User: The target is an EexN family lipoprotein from Flavobacteriales.

Target sequence: MKFKLFSIFALAIFATSSCSDPDAWDDEKKQVLIDKCDTEIYDCDCYVKTTVEAFPKAQDYNKTLENESANADAVEAYYQKLDGCMTE

Starting nanobody, numbered sequentially: QVQLVESGGGLVQAGGSLRLSCAASGNTYGINTMGWYRQTPGSQRELVATILVVNRKAAGNTNYVDSVKGRFTISGDNAKNTVYLQMSSLKPEDTAVYYCNLAKKNIVTGGVDDYWGQGTQVTVSS

Structure prediction before any mutation:
Amino acid sequence: MKFKLFSIFALAIFATSSCSDPDAWDDEKKQVLIDKCDTEIYDCDCYVKTTVEAFPKAQDYNKTLENESANADAVEAYYQKLDGCMTE
Amino acid sequence: QVQLVESGGGLVQAGGSLRLSCAASGNTYGINTMGWYRQTPGSQRELVATILVVNRKAAGNTNYVDSVKGRFTISGDNAKNTVYLQMSSLKPEDTAVYYCNLAKKNIVTGGVDDYWGQGTQVTVSS
């Protein structure tokens, strides 16, 4: 009588972040945020985190901030969140 | 979409003091440099003083032209969205039209939009 080898189903719970969303914040897009961050005004790690949380898609960030007068309430709300990142 | 209203100019004797005010209204949130320029007839506008203003809060980072250092002080009143120029030890060469400026930075495009007040006359007599 021979044994059965138990296959351990390791369900690897990797939510594979595929590259299916080109508007997602990748390292290159985050580096653009870092490069534009004014280190005299903000803690730039806080600035990046706050920006990504406020705008989950990088396209929405760019569209909203490029035309501030058309998006005044959203722009004001975003800058108010950034107040928590100010170094002084 | 931004309006700037200067006040506080006038005639003063040498050695006297004045305080200029610049009240801002409209779309003034975000990163701005506010300040004062002055101009005499036949000359270009000269920078006098600037202050960093972030989301209607004066954040410091002041700059002055050398000729006014120690005599002029720029400051803000966050509750009034207003920037002041305290001018002390005034000299006849300080006679000019003083203009308020707001330079609004767009953090995505890197562009800067300048807004100007109508100006207020300061005349210092000897």

Model: All structures and binding outcomes here are computed, not measured.

User: The first variant changes the binder's asparagine 55 to leucine and asparagine 106 to aspartate. Asn55 grazes target Tyr79, Gln80 and Asp83; Asn106 hydrogen-bonds to target Leu65's backbone. Does predicted binding improve on the starting baseline?

Model: No, it declines sharply, with no reliable pose. Nearby target glutamates may repel Asp106, but either mutation could be responsible.

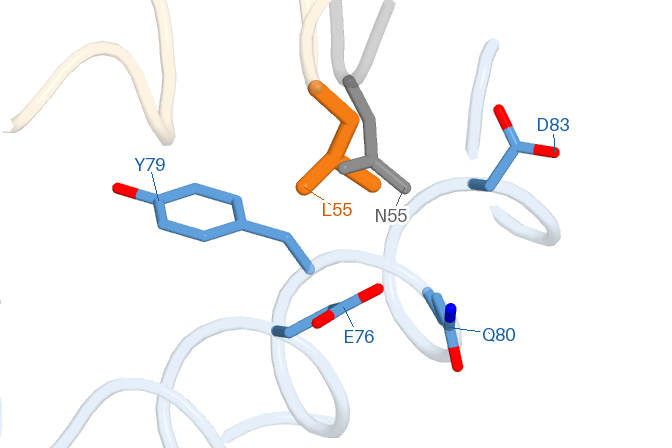
Asparagine 55 to leucine near Glu76, Tyr79, Gln80 and Asp83, with the old side chain gray, the new orange and target residues blue. Throughout, dashed lines are the polar contacts of just the one model drawn; a bond that most other predictions lack is treated as absent in the text.

User: Which way do leucine 52 to phenylalanine and asparagine 106 to glycine move predicted binding? Leu52 rests against target Ile41.

Model: Downward, and the pose is uncertain. Phenylalanine may crowd Ile41, or glycine may loosen CDR3.

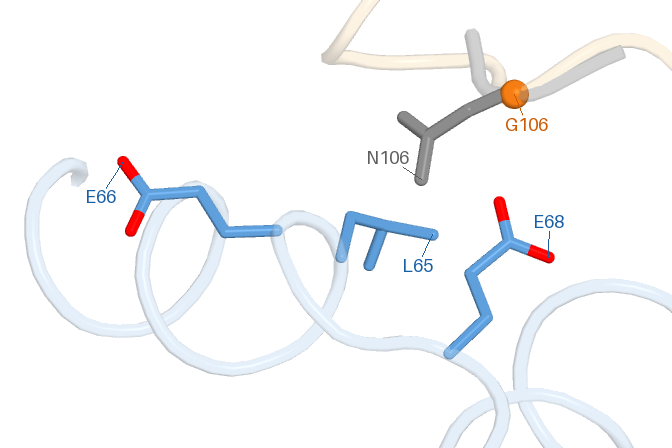
Asparagine 106 to glycine near target Leu65, Glu66 and Glu68.

User: Should I expect a boost from asparagine 27 to histidine? Asn27 brushes target Glu68 and Ser69.

Model: No, expect little change. His27 meets target Ala72 and Glu76 and hydrogen-bonds to Asp73, but binder Leu52, Lys104 and Ile107 lose contacts, perhaps cancelling the gains.

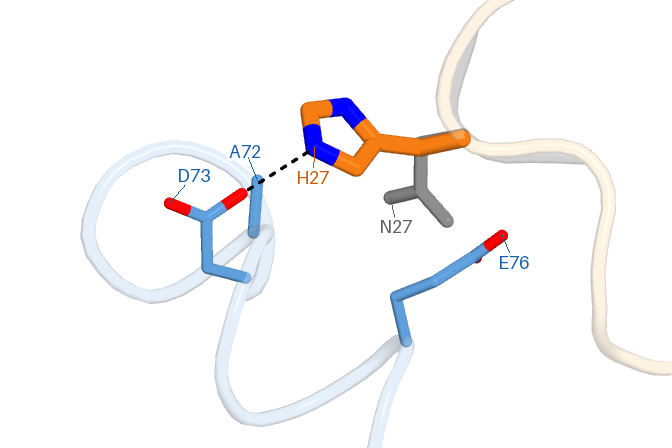
Asparagine 27 to histidine near target Ala72, Asp73 and Glu76, with the old binder overlaid on the new pose.

User: Does valine 108 to aspartate improve predicted binding? Val108 nestles against target Tyr61, Leu65 and Glu66, its backbone hydrogen-bonding to Lys36.

Model: No, it falls steeply, leaving no dependable pose. A negative charge probably suits neither greasy Leu65 nor acidic Glu66.

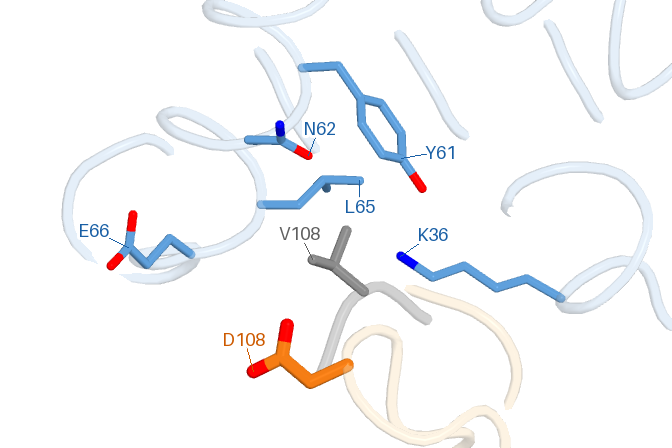
Valine 108 to aspartate near target Lys36, Tyr61, Leu65 and Glu66.

User: Where does asparagine 106 to serine alone take predicted binding?

Model: Down, with an uncertain pose. Serine may be too short to keep the hydrogen bond to target Leu65.

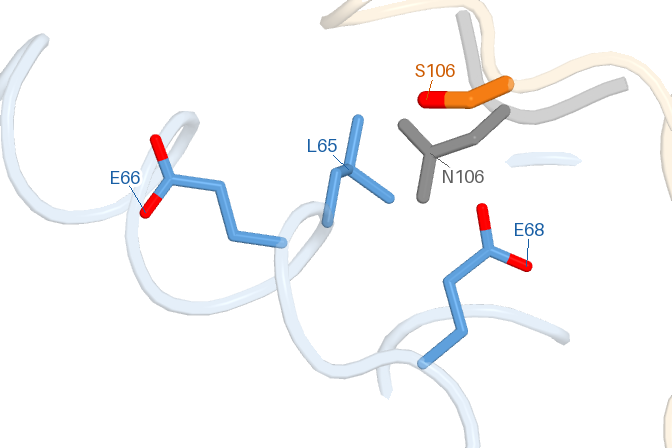
Asparagine 106 to serine near target Leu65, Glu66 and Glu68.

User: Lys57 forms a salt bridge with target Asp83. Should I expect lysine 57 to tyrosine to help?

Model: No, expect about the same binding. Tyr57 only skims Asp83, so the bridge seems dispensable.

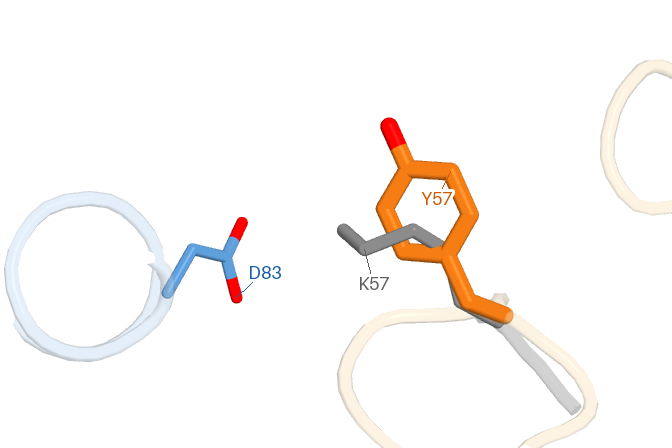
Lysine 57 to tyrosine near target Asp83.

User: Do asparagine 106 to glutamate and valine 108 to alanine, both beside target Leu65, improve predicted binding?

Model: No, it declines, and no clear pose emerges. Added negative charge, reduced packing or both could explain that.

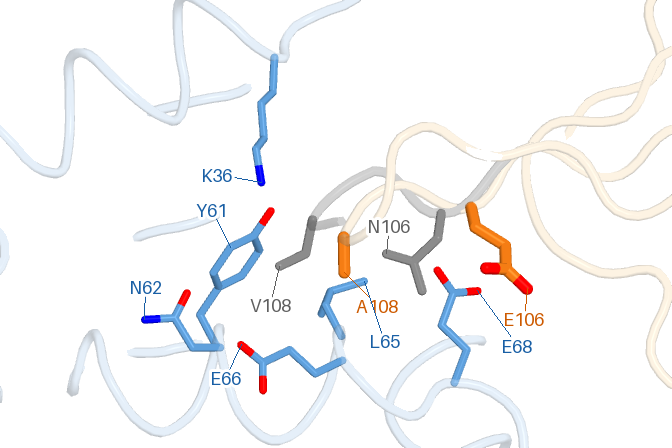
Asparagine 106 to glutamate and valine 108 to alanine near target Tyr61, Leu65, Glu66 and Glu68.

User: Which way do tyrosine 29 to asparagine and glycine 30 to glutamate shift predicted binding? Tyr29 lies across target Ala72, Val75, Glu76 and Tyr79; Gly30 grazes Tyr79.

Model: Far downward, without a trustworthy pose. The pair removes a broad ring and adds acid to an acidic neighborhood, both plausibly costly.

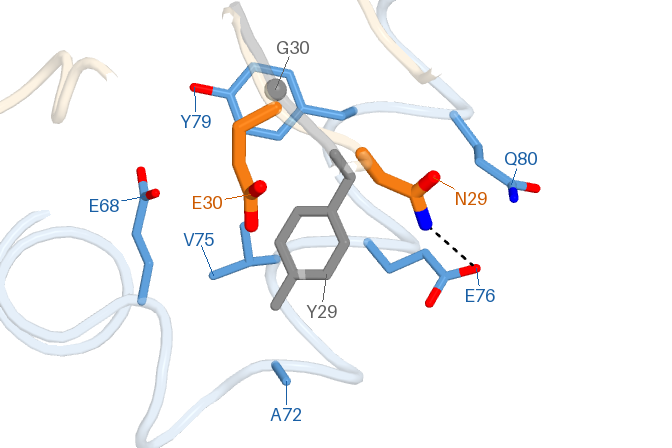
Tyrosine 29 to asparagine and glycine 30 to glutamate near target Glu68, Val75, Glu76 and Tyr79.

User: Should I expect a boost from valine 108 to tyrosine with glycine 111 to aspartate? Val108 sits against target Tyr61, Leu65 and Glu66; Gly111 has no lasting contact.

Model: Yes, a boost is predicted, and this becomes the baseline. Tyr108 keeps valine's contacts and adds hydrogen bonds to target Asn62 and Glu66. Binder Lys105 gains a salt bridge with target Asp38, while Lys104 loses its bridge to target Glu68, and Asn106 and Ile107 release target Leu65. Asp111 makes no steady contact, so tyrosine is the likelier contributor, though it is not tested alone.

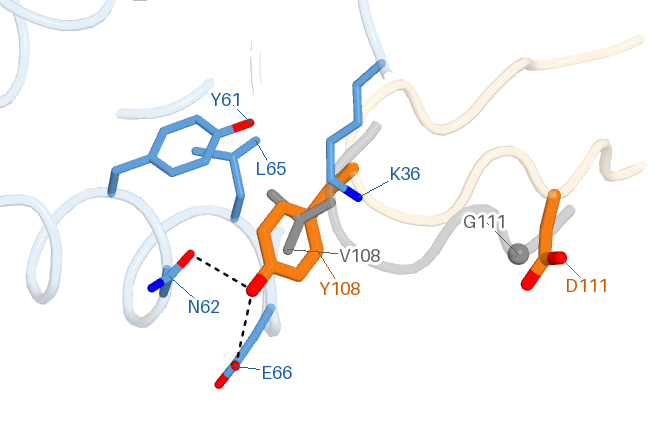
Valine 108 to tyrosine, made with glycine 111 to aspartate, near target Tyr61, Asn62, Leu65 and Glu66.

User: Do isoleucine 107 to tyrosine and tyrosine 108 to threonine improve on that prediction? Ile107 lies against target Tyr47 and Tyr79.

Model: No, modelled binding drops sharply, with no reliable pose. Tyr107 may be too bulky, and Thr108 too short to replace the ring.

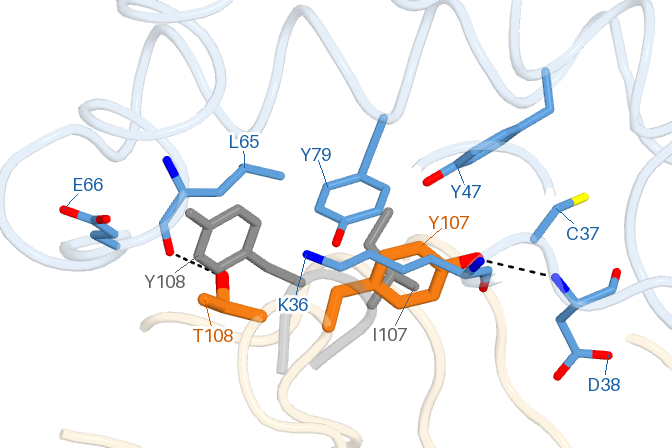
Isoleucine 107 to tyrosine and tyrosine 108 to threonine near target Tyr47, Leu65, Glu66 and Tyr79.

User: Where do glycine 30 to tyrosine and asparagine 55 to tyrosine take predicted binding? Gly30 brushes target Tyr79; Asn55 now hydrogen-bonds to target Asp83 and Tyr79's backbone.

Model: Downward. Tyr30 meets target Glu68 and Tyr79, and Tyr55 moves to Glu76 and Gln80, hydrogen-bonding to Glu76. These contacts may not repay the loss of asparagine's two bonds.

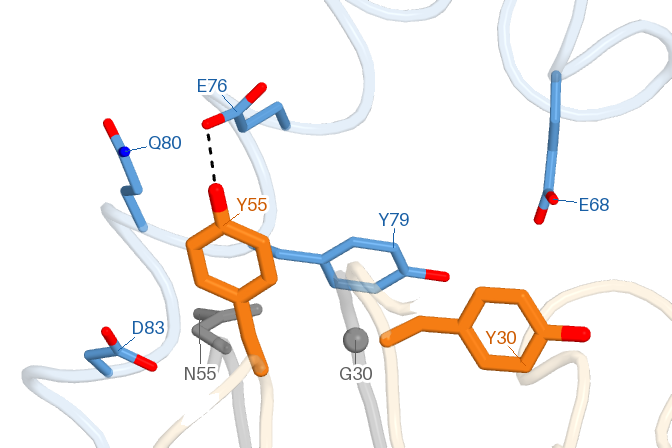
Glycine 30 to tyrosine and asparagine 55 to tyrosine near target Glu68, Glu76, Tyr79 and Gln80.

User: Should I expect glycine 30 to alanine to boost binding?

Model: No, expect essentially no change. Ala30 also just grazes target Tyr79, so a methyl group apparently fits but adds little.

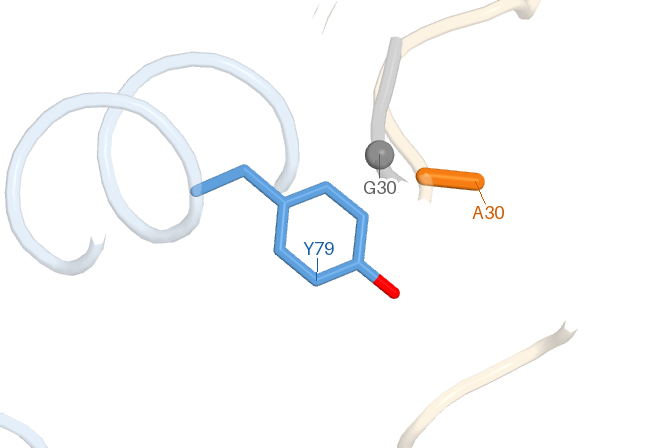
Glycine 30 to alanine near target Tyr79.

User: Do asparagine 27 to methionine and alanine 59 to histidine improve predicted binding? Asn27 now lacks a steady partner, and Ala59 skims target Met86.

Model: Yes, it improves, and both join the baseline. Met27 reaches target Ser69, and His59 rests on Met86. Longer side chains probably fill gaps, though their contributions cannot be separated.

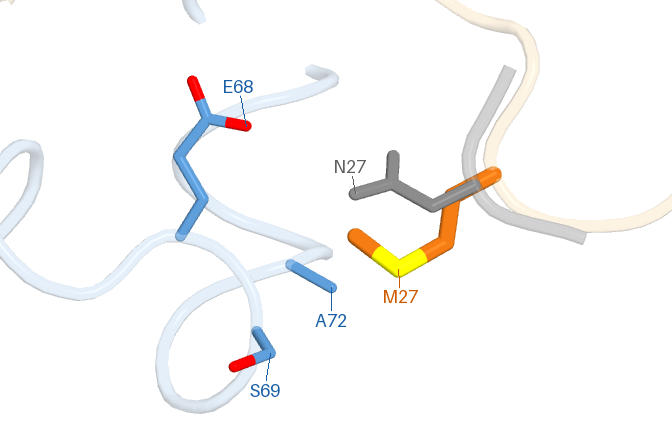
Asparagine 27 to methionine near target Glu68, Ser69 and Ala72.

User: Which way do glycine 30 to lysine and tyrosine 108 to leucine move predicted binding? Gly30 borders target Tyr79; Tyr108 bonds to target Asn62 and Glu66.

Model: Steeply downward, with the pose unresolved. Leucine's side chain cannot hydrogen-bond, and lysine may crowd CDR1.

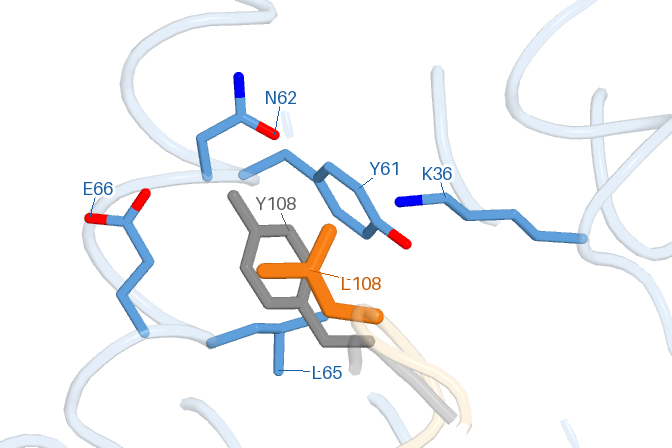
Tyrosine 108 to leucine near target Tyr61, Asn62, Leu65 and Glu66.

User: Should I expect a boost from tyrosine 29 to threonine with glycine 30 to glutamate? Tyr29 covers target Val75, Glu76 and Tyr79, beside Gly30.

Model: No, expect a large decline. Thr29 keeps target Glu76 and Tyr79 but loses Val75, and Glu30 approaches target Glu68. Lost packing and charge repulsion could both contribute.

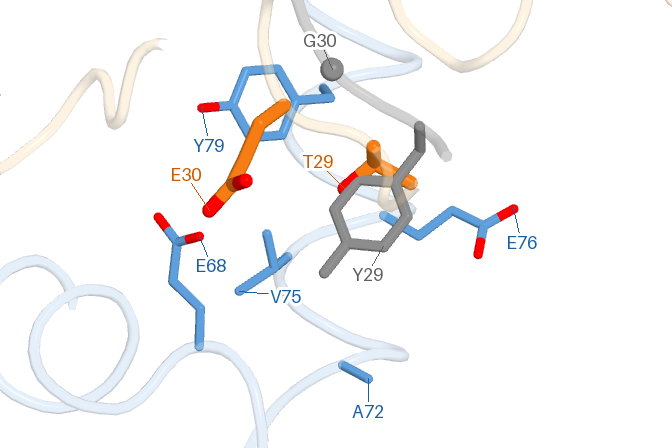
Tyrosine 29 to threonine and glycine 30 to glutamate near target Glu68, Val75, Glu76 and Tyr79.

User: Do asparagine 55 to leucine and tyrosine 108 to asparagine improve predicted binding? Asn55 bonds to target Tyr79 and Asp83, Tyr108 to target Asn62 and Glu66.

Model: No, it declines greatly. Leu55 lies against target Tyr79, Gln80 and Asp83 without hydrogen bonds. Asn108 adds a bond to target Lys36 but loses Asn62 and Glu66. The missing bonds probably outweigh the gains, including restored contacts from binder Lys104 and Asn106.

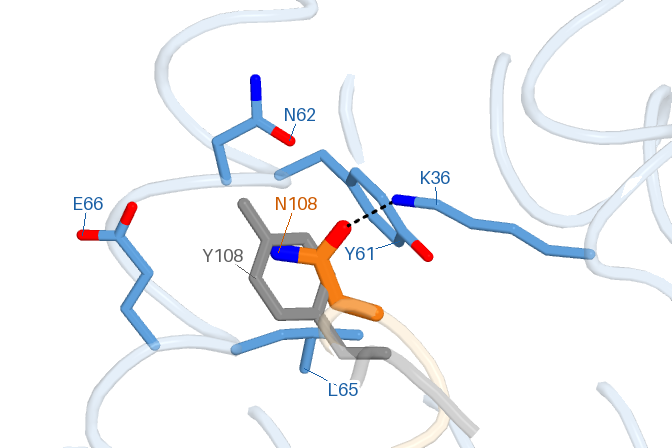
Tyrosine 108 to asparagine near target Lys36, Tyr61, Asn62 and Glu66.

User: Where do arginine 56 to valine and lysine 105 to arginine take predicted binding? The old residues form salt bridges with target Glu76 and Asp38, respectively.

Model: Down. Val56 has no steady partner, while Arg105 keeps the Asp38 bridge and adds packing. The lost bridge is a candidate cause, but the pair leaves that open.

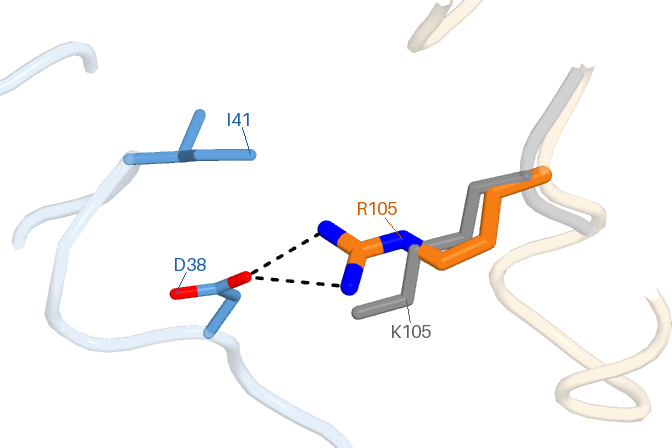
Lysine 105 to arginine near target Asp38 and Ile41.

User: Should I expect a boost from arginine 56 to glycine, at the same bridge to target Glu76?

Model: Yes, a boost is predicted, giving a new baseline. Gly56 makes no lasting contact, but binder Tyr29 gains packing and a hydrogen bond with target Glu68. Glycine's flexibility may let the loops settle. Losing the bridge is therefore unlikely, by itself, to explain the previous decline.

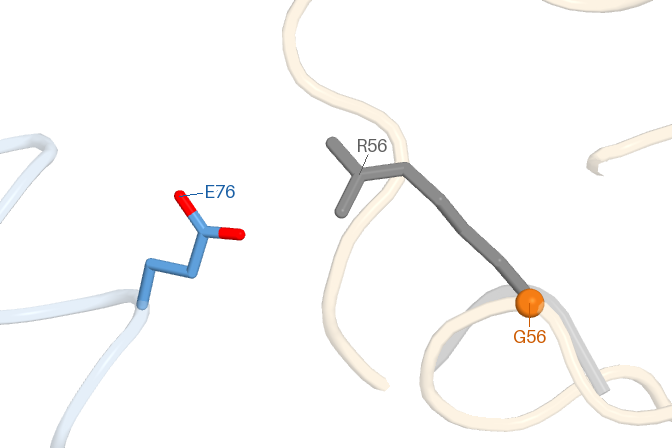
Arginine 56 to glycine near target Glu76.

User: Which design is best overall?

Model: This baseline, carrying Met27, Gly56, His59, Tyr108 and Asp111. It is predicted to bind far better than the start, with a confidently modelled interface.

Final sequence: QVQLVESGGGLVQAGGSLRLSCAASGMTYGINTMGWYRQTPGSQRELVATILVVNGKAHGNTNYVDSVKGRFTISGDNAKNTVYLQMSSLKPEDTAVYYCNLAKKNIYTGDVDDYWGQGTQVTVSS

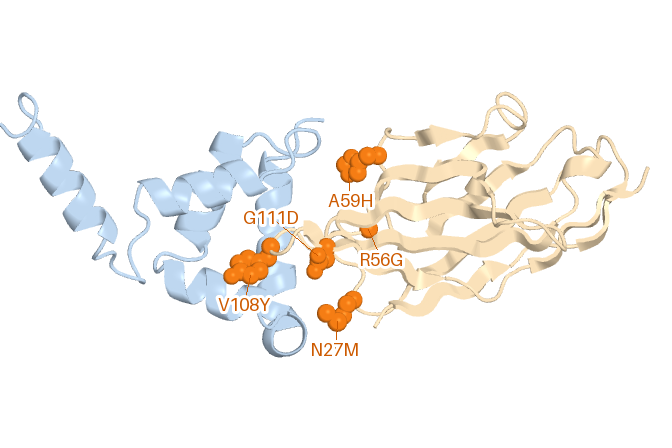
The final complex, target pale blue and binder pale orange, with side chains that differ from the start as orange spheres.

User: What does this target want from a binder?

Model: The predictions favor tyrosines that both pack and hydrogen-bond: binder Tyr108 against target Tyr61, Asn62, Leu65 and Glu66, and binder Tyr29 across target Glu68, Val75, Glu76 and Tyr79. Around target Tyr79, they favor hydrophobic Ile107 and hydrogen-bonding Asn55. Binder Lys105 pairs with target Asp38, Ile31 covers target Ile41 and Tyr42, and Met27 and His59 add packing at the edges.

They also favor a small residue at binder position 30, glycine at 56 and keeping Asn106, while the original salt bridges from 56 and 57 appear expendable. They argue against shrinking either tyrosine or placing acids at 30, 106 or 108, near the target's glutamates, although most of that evidence comes from paired mutations.